Client: A phenylalanine on a helix of the target, the transcription antitermination protein NusB from Coxiella burnetii, sits against both helices of my 74-residue minibinder.

The target sequence is: MINKTRHNARRYALQALYQWFFCETKPDALISQFMEEHDLSDTDVAYFKEVVTGTIQHVAIIDELMTAHLDRKISALNPVELSVLRLSIYELLHRKEVPYKVVIDEALELVKEFGAEAGHKYVNAILDVLSSEIRKGV

The starting binder is: SEERRERIRELLEEAEEMLATLVRAAKKLYAARERAKEEGLEEAYRELKDAFEKYMMLATLVSNIMSKLYEELQ

The predicted pose of the binder on its target:
Amino acid sequence: MINKTRHNARRYALQALYQWFFCETKPDALISQFMEEHDLSDTDVAYFKEVVTGTIQHVAIIDELMTAHLDRKISALNPVELSVLRLSIYELLHRKEVPYKVVIDEALELVKEFGAEAGHKYVNAILDVLSSEIRKGV
Amino acid sequence: SEERRERIRELLEEAEEMLATLVRAAKKLYAARERAKEEGLEEAYRELKDAFEKYMMLATLVSNIMSKLYEELQ
């Protein structure tokens, strides 16, 4: 649970995806901005880049998967919660060596840290269902 | 009651419109920020960056209100 450099990669990836929700800049420009504005010396930079790029590349499929389990429009989700969900669903789909319990635990830590703690039950419920659907037999 | 739920749905529609407006404004602020950076307008760049971040925070605040209203429909 405590790979600090991987945890930091998720923290910066969330912030990048949160910004992307508003401005939809290309992944390369977004990553370059974050590398300039932040000190990523304690960060798994390769994982940060992959998660940001991969989440954006697959966002249509990611959003489609989560929409079946939402009680509201995606456009009405808290942008922090939406960004955590997008990041975490990417990991469930494309980083299968990461245990689904780690994906969920890290997602809830991000929700708590970035001020969306009131939504932790909502995020947990969605990811719990999707982990079962995506990670059959885990 | 069903009347209370309908009033909540009307509030949600208004909040969704406000959120969409804030998101659109944030996107325009970001674009202006990047143009100021390209033009070498350092003070304008910093002010636009600050405004962009504040609009992101306002949008998130509105969405938190919407989340609470959705819970009232439960």

Consultant: That is target Phe22, surrounded by binder Val23, Ala26, Phe52, Met56 and Ala59. Every structure and outcome here is a computed view of the interface, not a laboratory measurement.

Client: The first trial changes binder lysine 27 to arginine, asparagine 64 to aspartate and tyrosine 70 to glutamate. Lys27, on the first helix, grazes target Phe22, Cys23 and Glu24. On the second, Asn64 hydrogen-bonds to target Asn78, and Tyr70 rests on target Arg72 and Ala76. Is the combination neutral for binding?

Consultant: No, it's predicted to be detrimental, so the starting design remains the current lead. Arg27 gains backbone hydrogen bonds to target Phe21 and Phe22 and a salt bridge to Glu24. Asp64 keeps its hydrogen bond, but Glu70 loses target Ala76. The blame can't be assigned to one change.

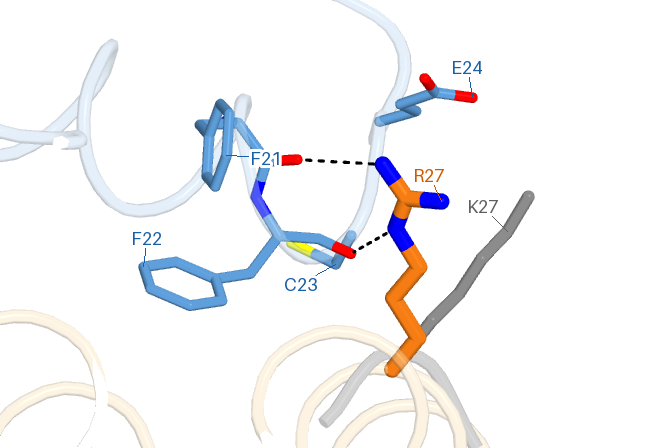
Lysine 27 to arginine near target Phe21, Phe22 and Glu24, with the old side chain gray, the new one orange and target residues blue. In every panel, a dashed line is a polar contact in that particular model; the text counts only contacts that most of the models share.

Client: Binder Ser67, on the second helix, lightly touches target Arg72 and Glu81. If we change serine 67 to aspartate, should we expect improvement?

Consultant: Yes, improvement is expected, and this becomes the current lead. Asp67 forms a salt bridge with target Arg72 and a hydrogen bond to Asn78, which probably outweigh repulsion from nearby target Glu81.

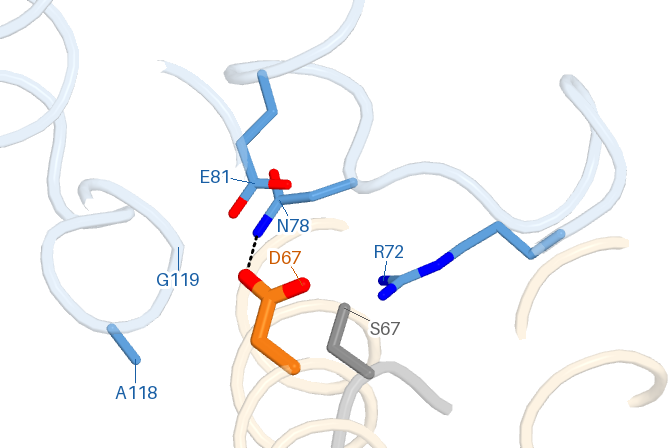
Serine 67 to aspartate, with target Arg72, Asn78 and Glu81.

Client: The binder's terminal Gln74 just reaches target Asp71. True or false: changing glutamine 74 to arginine weakens binding.

Consultant: False; predicted binding barely shifts, and the change isn't kept. Arg74 finds no stable partner, perhaps because chain ends are mobile.

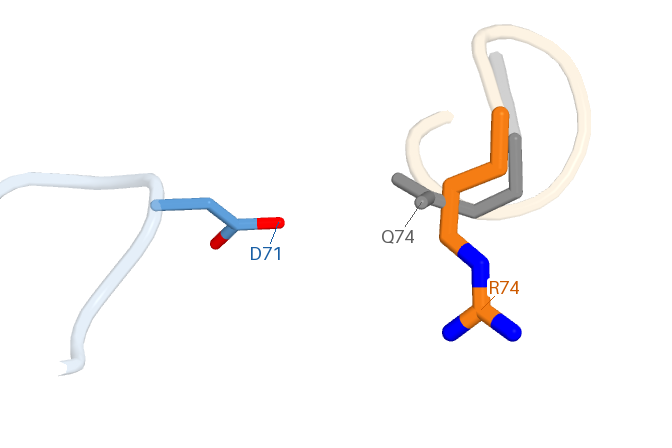
Glutamine 74 to arginine, with target Asp71.

Client: Binder Tyr30, on the first helix, lies against target Cys23 and hydrogen-bonds to Thr25 and Gln33. Is tyrosine 30 to isoleucine a neutral change?

Consultant: No, it's predicted to be highly detrimental, so tyrosine stays. Ile30 still meets target Cys23, but the hydrogen bonds disappear, and binder Met56 loses target Gln19. The site seems to suit tyrosine's long ring and polar tip.

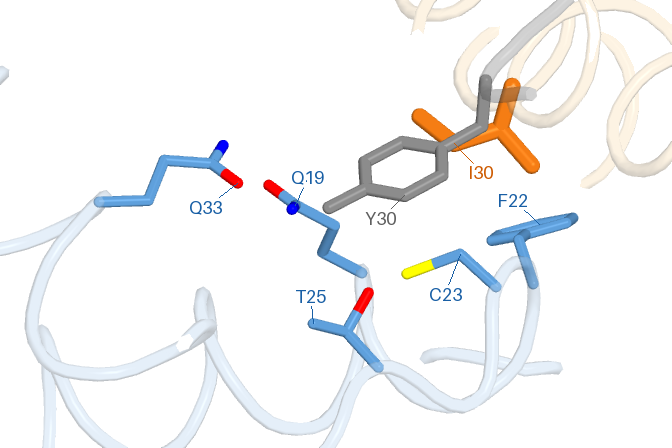
Tyrosine 30 to isoleucine, with target Cys23, Thr25 and Gln33.

Client: Next door, binder Ala31 has no lasting contact with the target. Should changing alanine 31 to arginine improve things?

Consultant: No, expect no meaningful difference, and alanine stays. Arg31 doesn't engage the target either, so its charge probably has nothing to contribute.

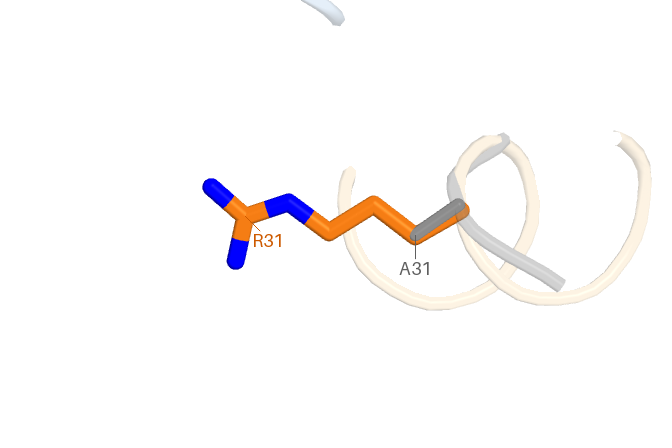
Alanine 31 to arginine, with no target residue near enough to draw.

Client: In the current lead, Asn64 hydrogen-bonds to target Asn78 and the backbone of Gly115. True or false: asparagine 64 to methionine makes a weaker binder.

Consultant: True, it's predicted to be weaker and is dropped. Met64 only brushes those residues, and its greasy side chain presumably can't replace the amide's hydrogen bonds.

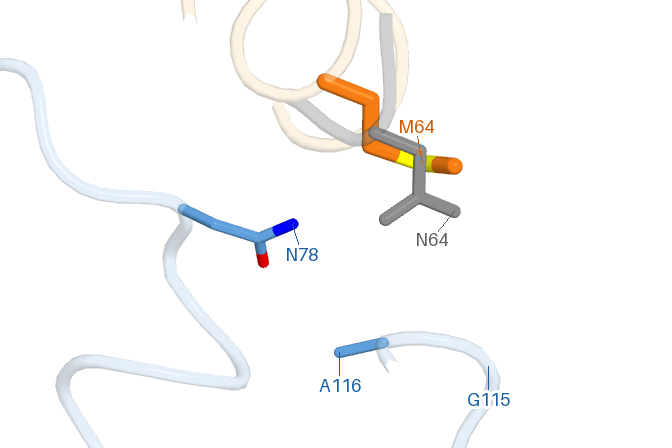
Asparagine 64 to methionine, with target Asn78, Gly115 and Ala116.

Client: Binder Ala59, on the second helix, sits against target Phe22. Is alanine 59 to phenylalanine neutral?

Consultant: No, the modelled effect is harmful, so alanine stays. Phe59 lies on target Leu77, Asn78 and Pro79 instead, and the binder shifts. Despite some new contacts, binder Val23 and Ala26 lose target Phe22. The ring is probably too bulky for the original fit.

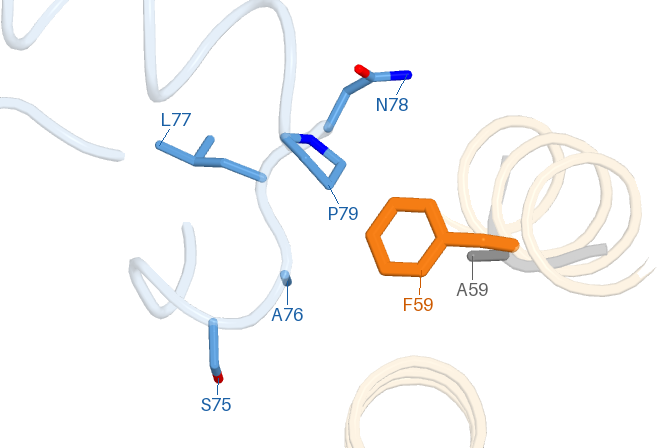
Alanine 59 to phenylalanine near target Leu77, Asn78 and Pro79, with the old binder overlaid on the new pose.

Client: This trial changes leucine 61 to alanine, serine 63 to alanine and glutamine 74 to arginine. On the binder's second helix, Leu61 has no steady partner and Ser63 touches target Asn78, while terminal Gln74 grazes target Asp71. Should we expect a better binder?

Consultant: Yes, a gain is predicted, and all three enter the current lead. Ala61 stays clear of the target, and Ala63 still touches target Asn78. Arg74 now forms a salt bridge with target Asp71, though close to the positive Arg72. That change was neutral alone, so the alanines probably contribute, but their shares can't be separated.

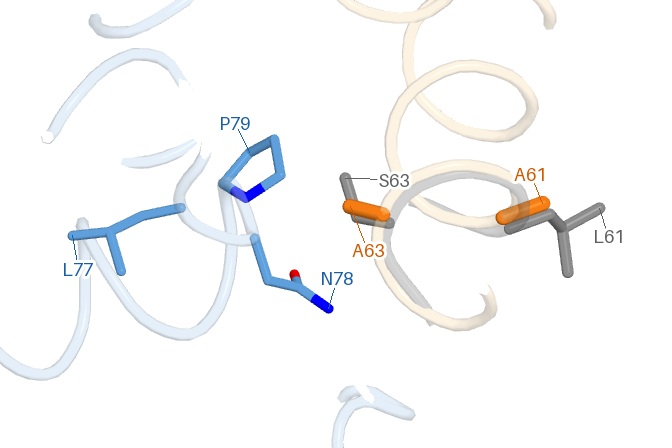
Serine 63 to alanine and leucine 61 to alanine, with target Leu77, Asn78 and Pro79.

Client: Binder Tyr70 rests on target Arg72. True or false: tyrosine 70 to glutamate, by itself, weakens binding.

Consultant: True, computed binding weakens, and tyrosine stays. Glu70 still touches target Arg72, but makes no salt bridge and sits near target Asp71. Repulsion between the acids and loss of the ring are both plausible causes.

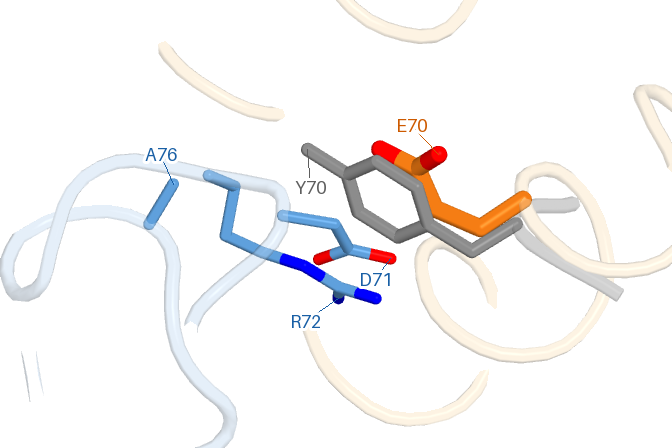
Tyrosine 70 to glutamate, with target Asp71, Arg72 and Ala76.

Client: Take tyrosine 30 to valine, methionine 56 to valine and tyrosine 70 to glutamate together. Tyr30 contacts target Cys23 and Thr25, and Tyr70 target Arg72. Met56, on the second helix, lies against target Tyr18 and Phe22, with a backbone hydrogen bond to Tyr18. Is this set neutral?

Consultant: No, it's predicted to be severely detrimental and is discarded. The binder can't be placed reliably, so there are no new contacts to interpret. Removing three large interface side chains may leave too little to hold it.

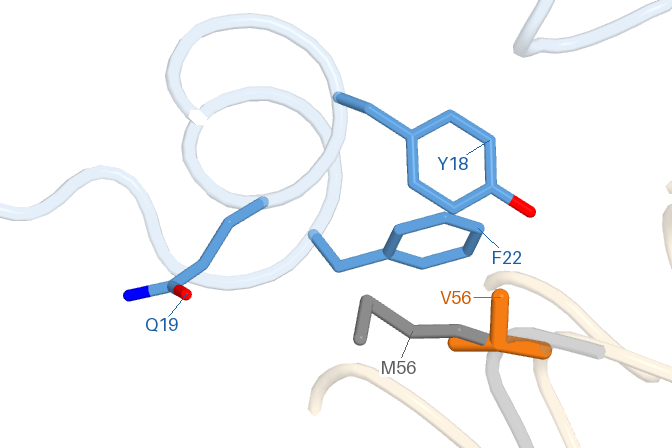
Methionine 56 to valine, with target Tyr18, Gln19 and Phe22.

Client: Binder Asp67 pairs with target Arg72 and hydrogen-bonds to Asn78, close to the negative Glu81. Would changing aspartate 67 to asparagine improve the binder?

Consultant: No, expect a decline, so aspartate stays. Asn67 hydrogen-bonds to target Arg72 and Glu81. Relieving the repulsion apparently doesn't repay losing the salt bridge and the bond to target Asn78.

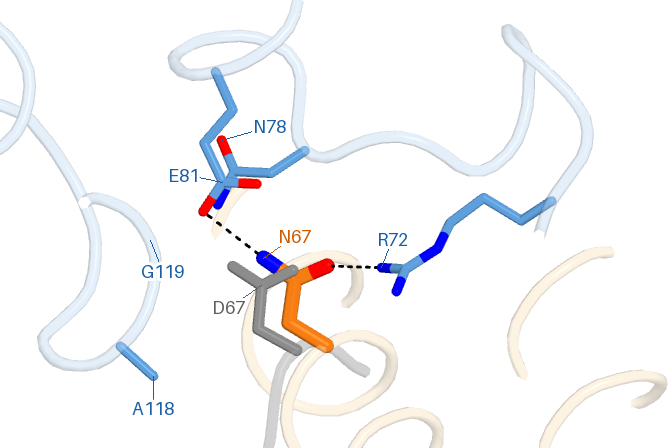
Aspartate 67 to asparagine, with target Arg72, Asn78 and Glu81.

Client: Starting from those same aspartate contacts, true or false: aspartate 67 to lysine weakens binding.

Consultant: True, it's predicted to be much weaker and isn't kept. Lys67 pairs with target Glu81 rather than Arg72. Binder Glu16 and Leu19 also lose target Ala76, and binder Lys27 loses its salt bridge to target Glu24. Swapping charge partners seems to disturb the wider fit.

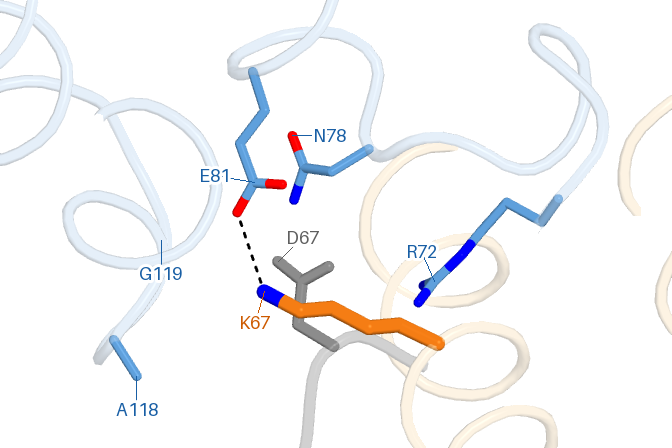
Aspartate 67 to lysine, with target Arg72, Asn78 and Glu81.

Client: Consider lysine 27 to leucine, arginine 33 to threonine and methionine 56 to isoleucine. Lys27 pairs with target Glu24, Arg33 on the same helix hydrogen-bonds to target Gln33, and Met56 contacts target Tyr18 and Phe22. Is that neutral overall?

Consultant: No, the predicted loss is large, and the current lead stands. Leu27 trades the salt bridge for contact with target Cys23, Thr33 loses its partner, and Ile56 keeps methionine's contacts. The missing polar interactions may be responsible, though a poorer fit of branched isoleucine can't be excluded.

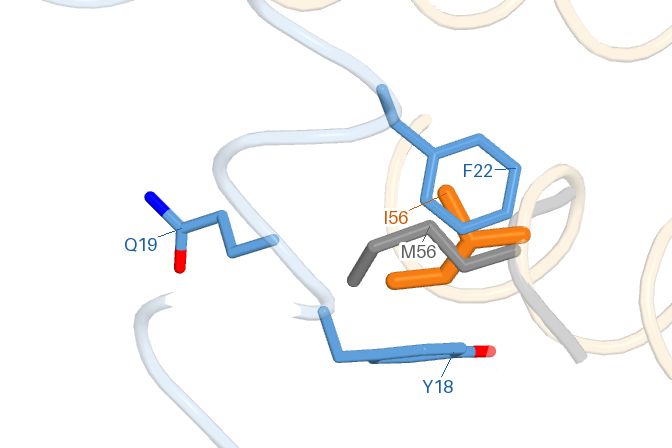
Methionine 56 to isoleucine, with target Tyr18, Gln19 and Phe22.

Client: Binder Tyr30 lies against target Cys23 and Thr25. If we change tyrosine 30 to arginine, should binding improve?

Consultant: No, expect a steep decline, so tyrosine stays. Arg30 keeps only target Cys23, while binder Arg33 loses target Gln33 and binder Phe52 loses target Gln19. Taken with isoleucine, this suggests that neither greasiness nor polar reach alone replaces tyrosine.

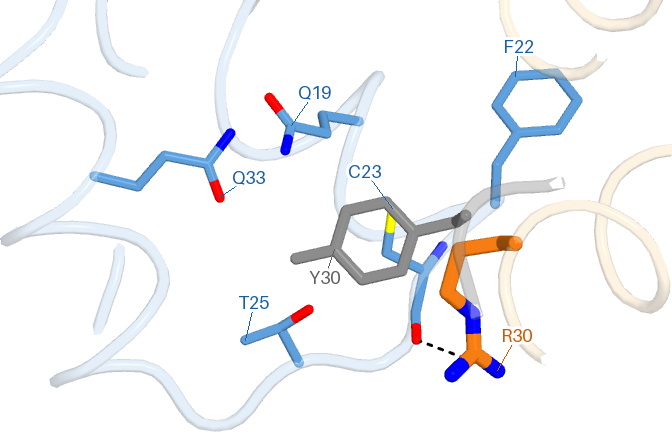
Tyrosine 30 to arginine, with target Gln19, Cys23, Thr25 and Gln33.

Client: Now phenylalanine 52 to valine, aspartate 67 to histidine and tyrosine 70 to tryptophan, all on the second helix. Phe52 covers target Gln19 and Phe22, Asp67 engages target Arg72 and Asn78, and Tyr70 touches that same arginine. True or false: these weaken binding.

Consultant: True, modelled binding is far weaker, and none is kept. Val52 loses hold of the target, His67 turns to target Ala118, Gly119 and Tyr122, and Trp70 stays on target Arg72. Lost aromatic packing and the lost salt bridge are likely costs, but this trial can't separate them.

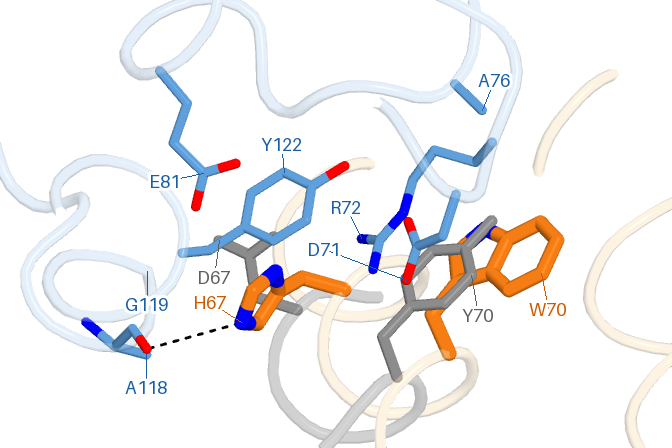
Aspartate 67 to histidine and tyrosine 70 to tryptophan, with target Arg72, Ala118, Gly119 and Tyr122.

Client: Binder Leu19, on the first helix, touches target Ala76. Is leucine 19 to phenylalanine neutral for binding?

Consultant: No, it's predicted to be beneficial and joins the current lead. Phe19 settles against target Phe21 and Pro79, whose rings probably give it a broader nonpolar surface. Binder Lys27 also gains contact with target Phe22, and binder Tyr30 a hydrogen bond to target Thr25.

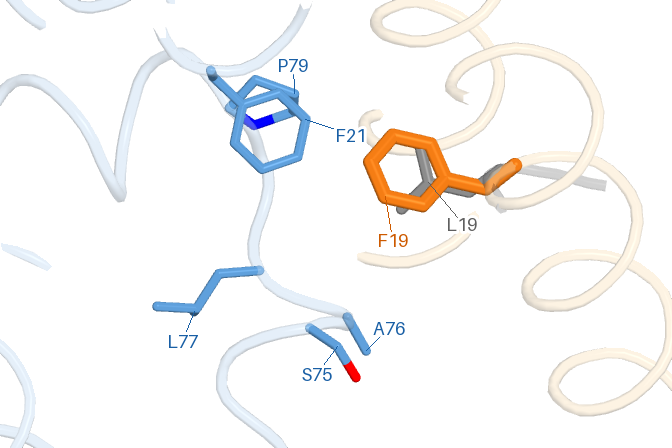
Leucine 19 to phenylalanine, with target Phe21, Ala76 and Pro79.

Client: Which design comes out best overall?

Consultant: That one, carrying leucine 19 to phenylalanine, leucine 61 to alanine, serine 63 to alanine, serine 67 to aspartate and glutamine 74 to arginine. It's predicted to bind far better than the starting design, with a confidently modelled interface.

Its sequence is: SEERRERIRELLEEAEEMFATLVRAAKKLYAARERAKEEGLEEAYRELKDAFEKYMMLATAVANIMDKLYEELR

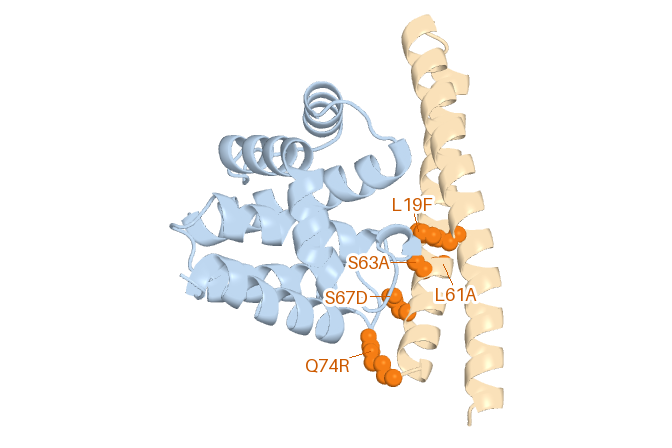
The whole final complex, with the target pale blue, the binder pale orange and side chains that differ from the start as orange spheres.

Client: So what does this target want from a binder?

Consultant: The predictions favor a snug nonpolar core around target Phe22, built from binder Val23, Ala26, Phe52, Met56 and a small Ala59. Phenylalanine at binder position 19 extends it onto target Phe21 and Pro79. Evidence for Phe52 and Met56 comes only from contacts and combined changes, and for Val23 and Ala26 from contacts alone.

Around that core, they favor binder Tyr30 against target Cys23 and Thr25, a hydrogen-bonding Asn64 beside target Asn78, and a negative Asp67 and aromatic Tyr70 at target Arg72. Long, positive side chains at binder positions 27 and 33 may also help.

They disfavor bulk at binder position 59, isoleucine or arginine at 30, methionine at 64, glutamate at 70, and removing or reversing the charge at 67. A new salt bridge alone doesn't ensure a predicted gain, so weigh each new contact against those it displaces.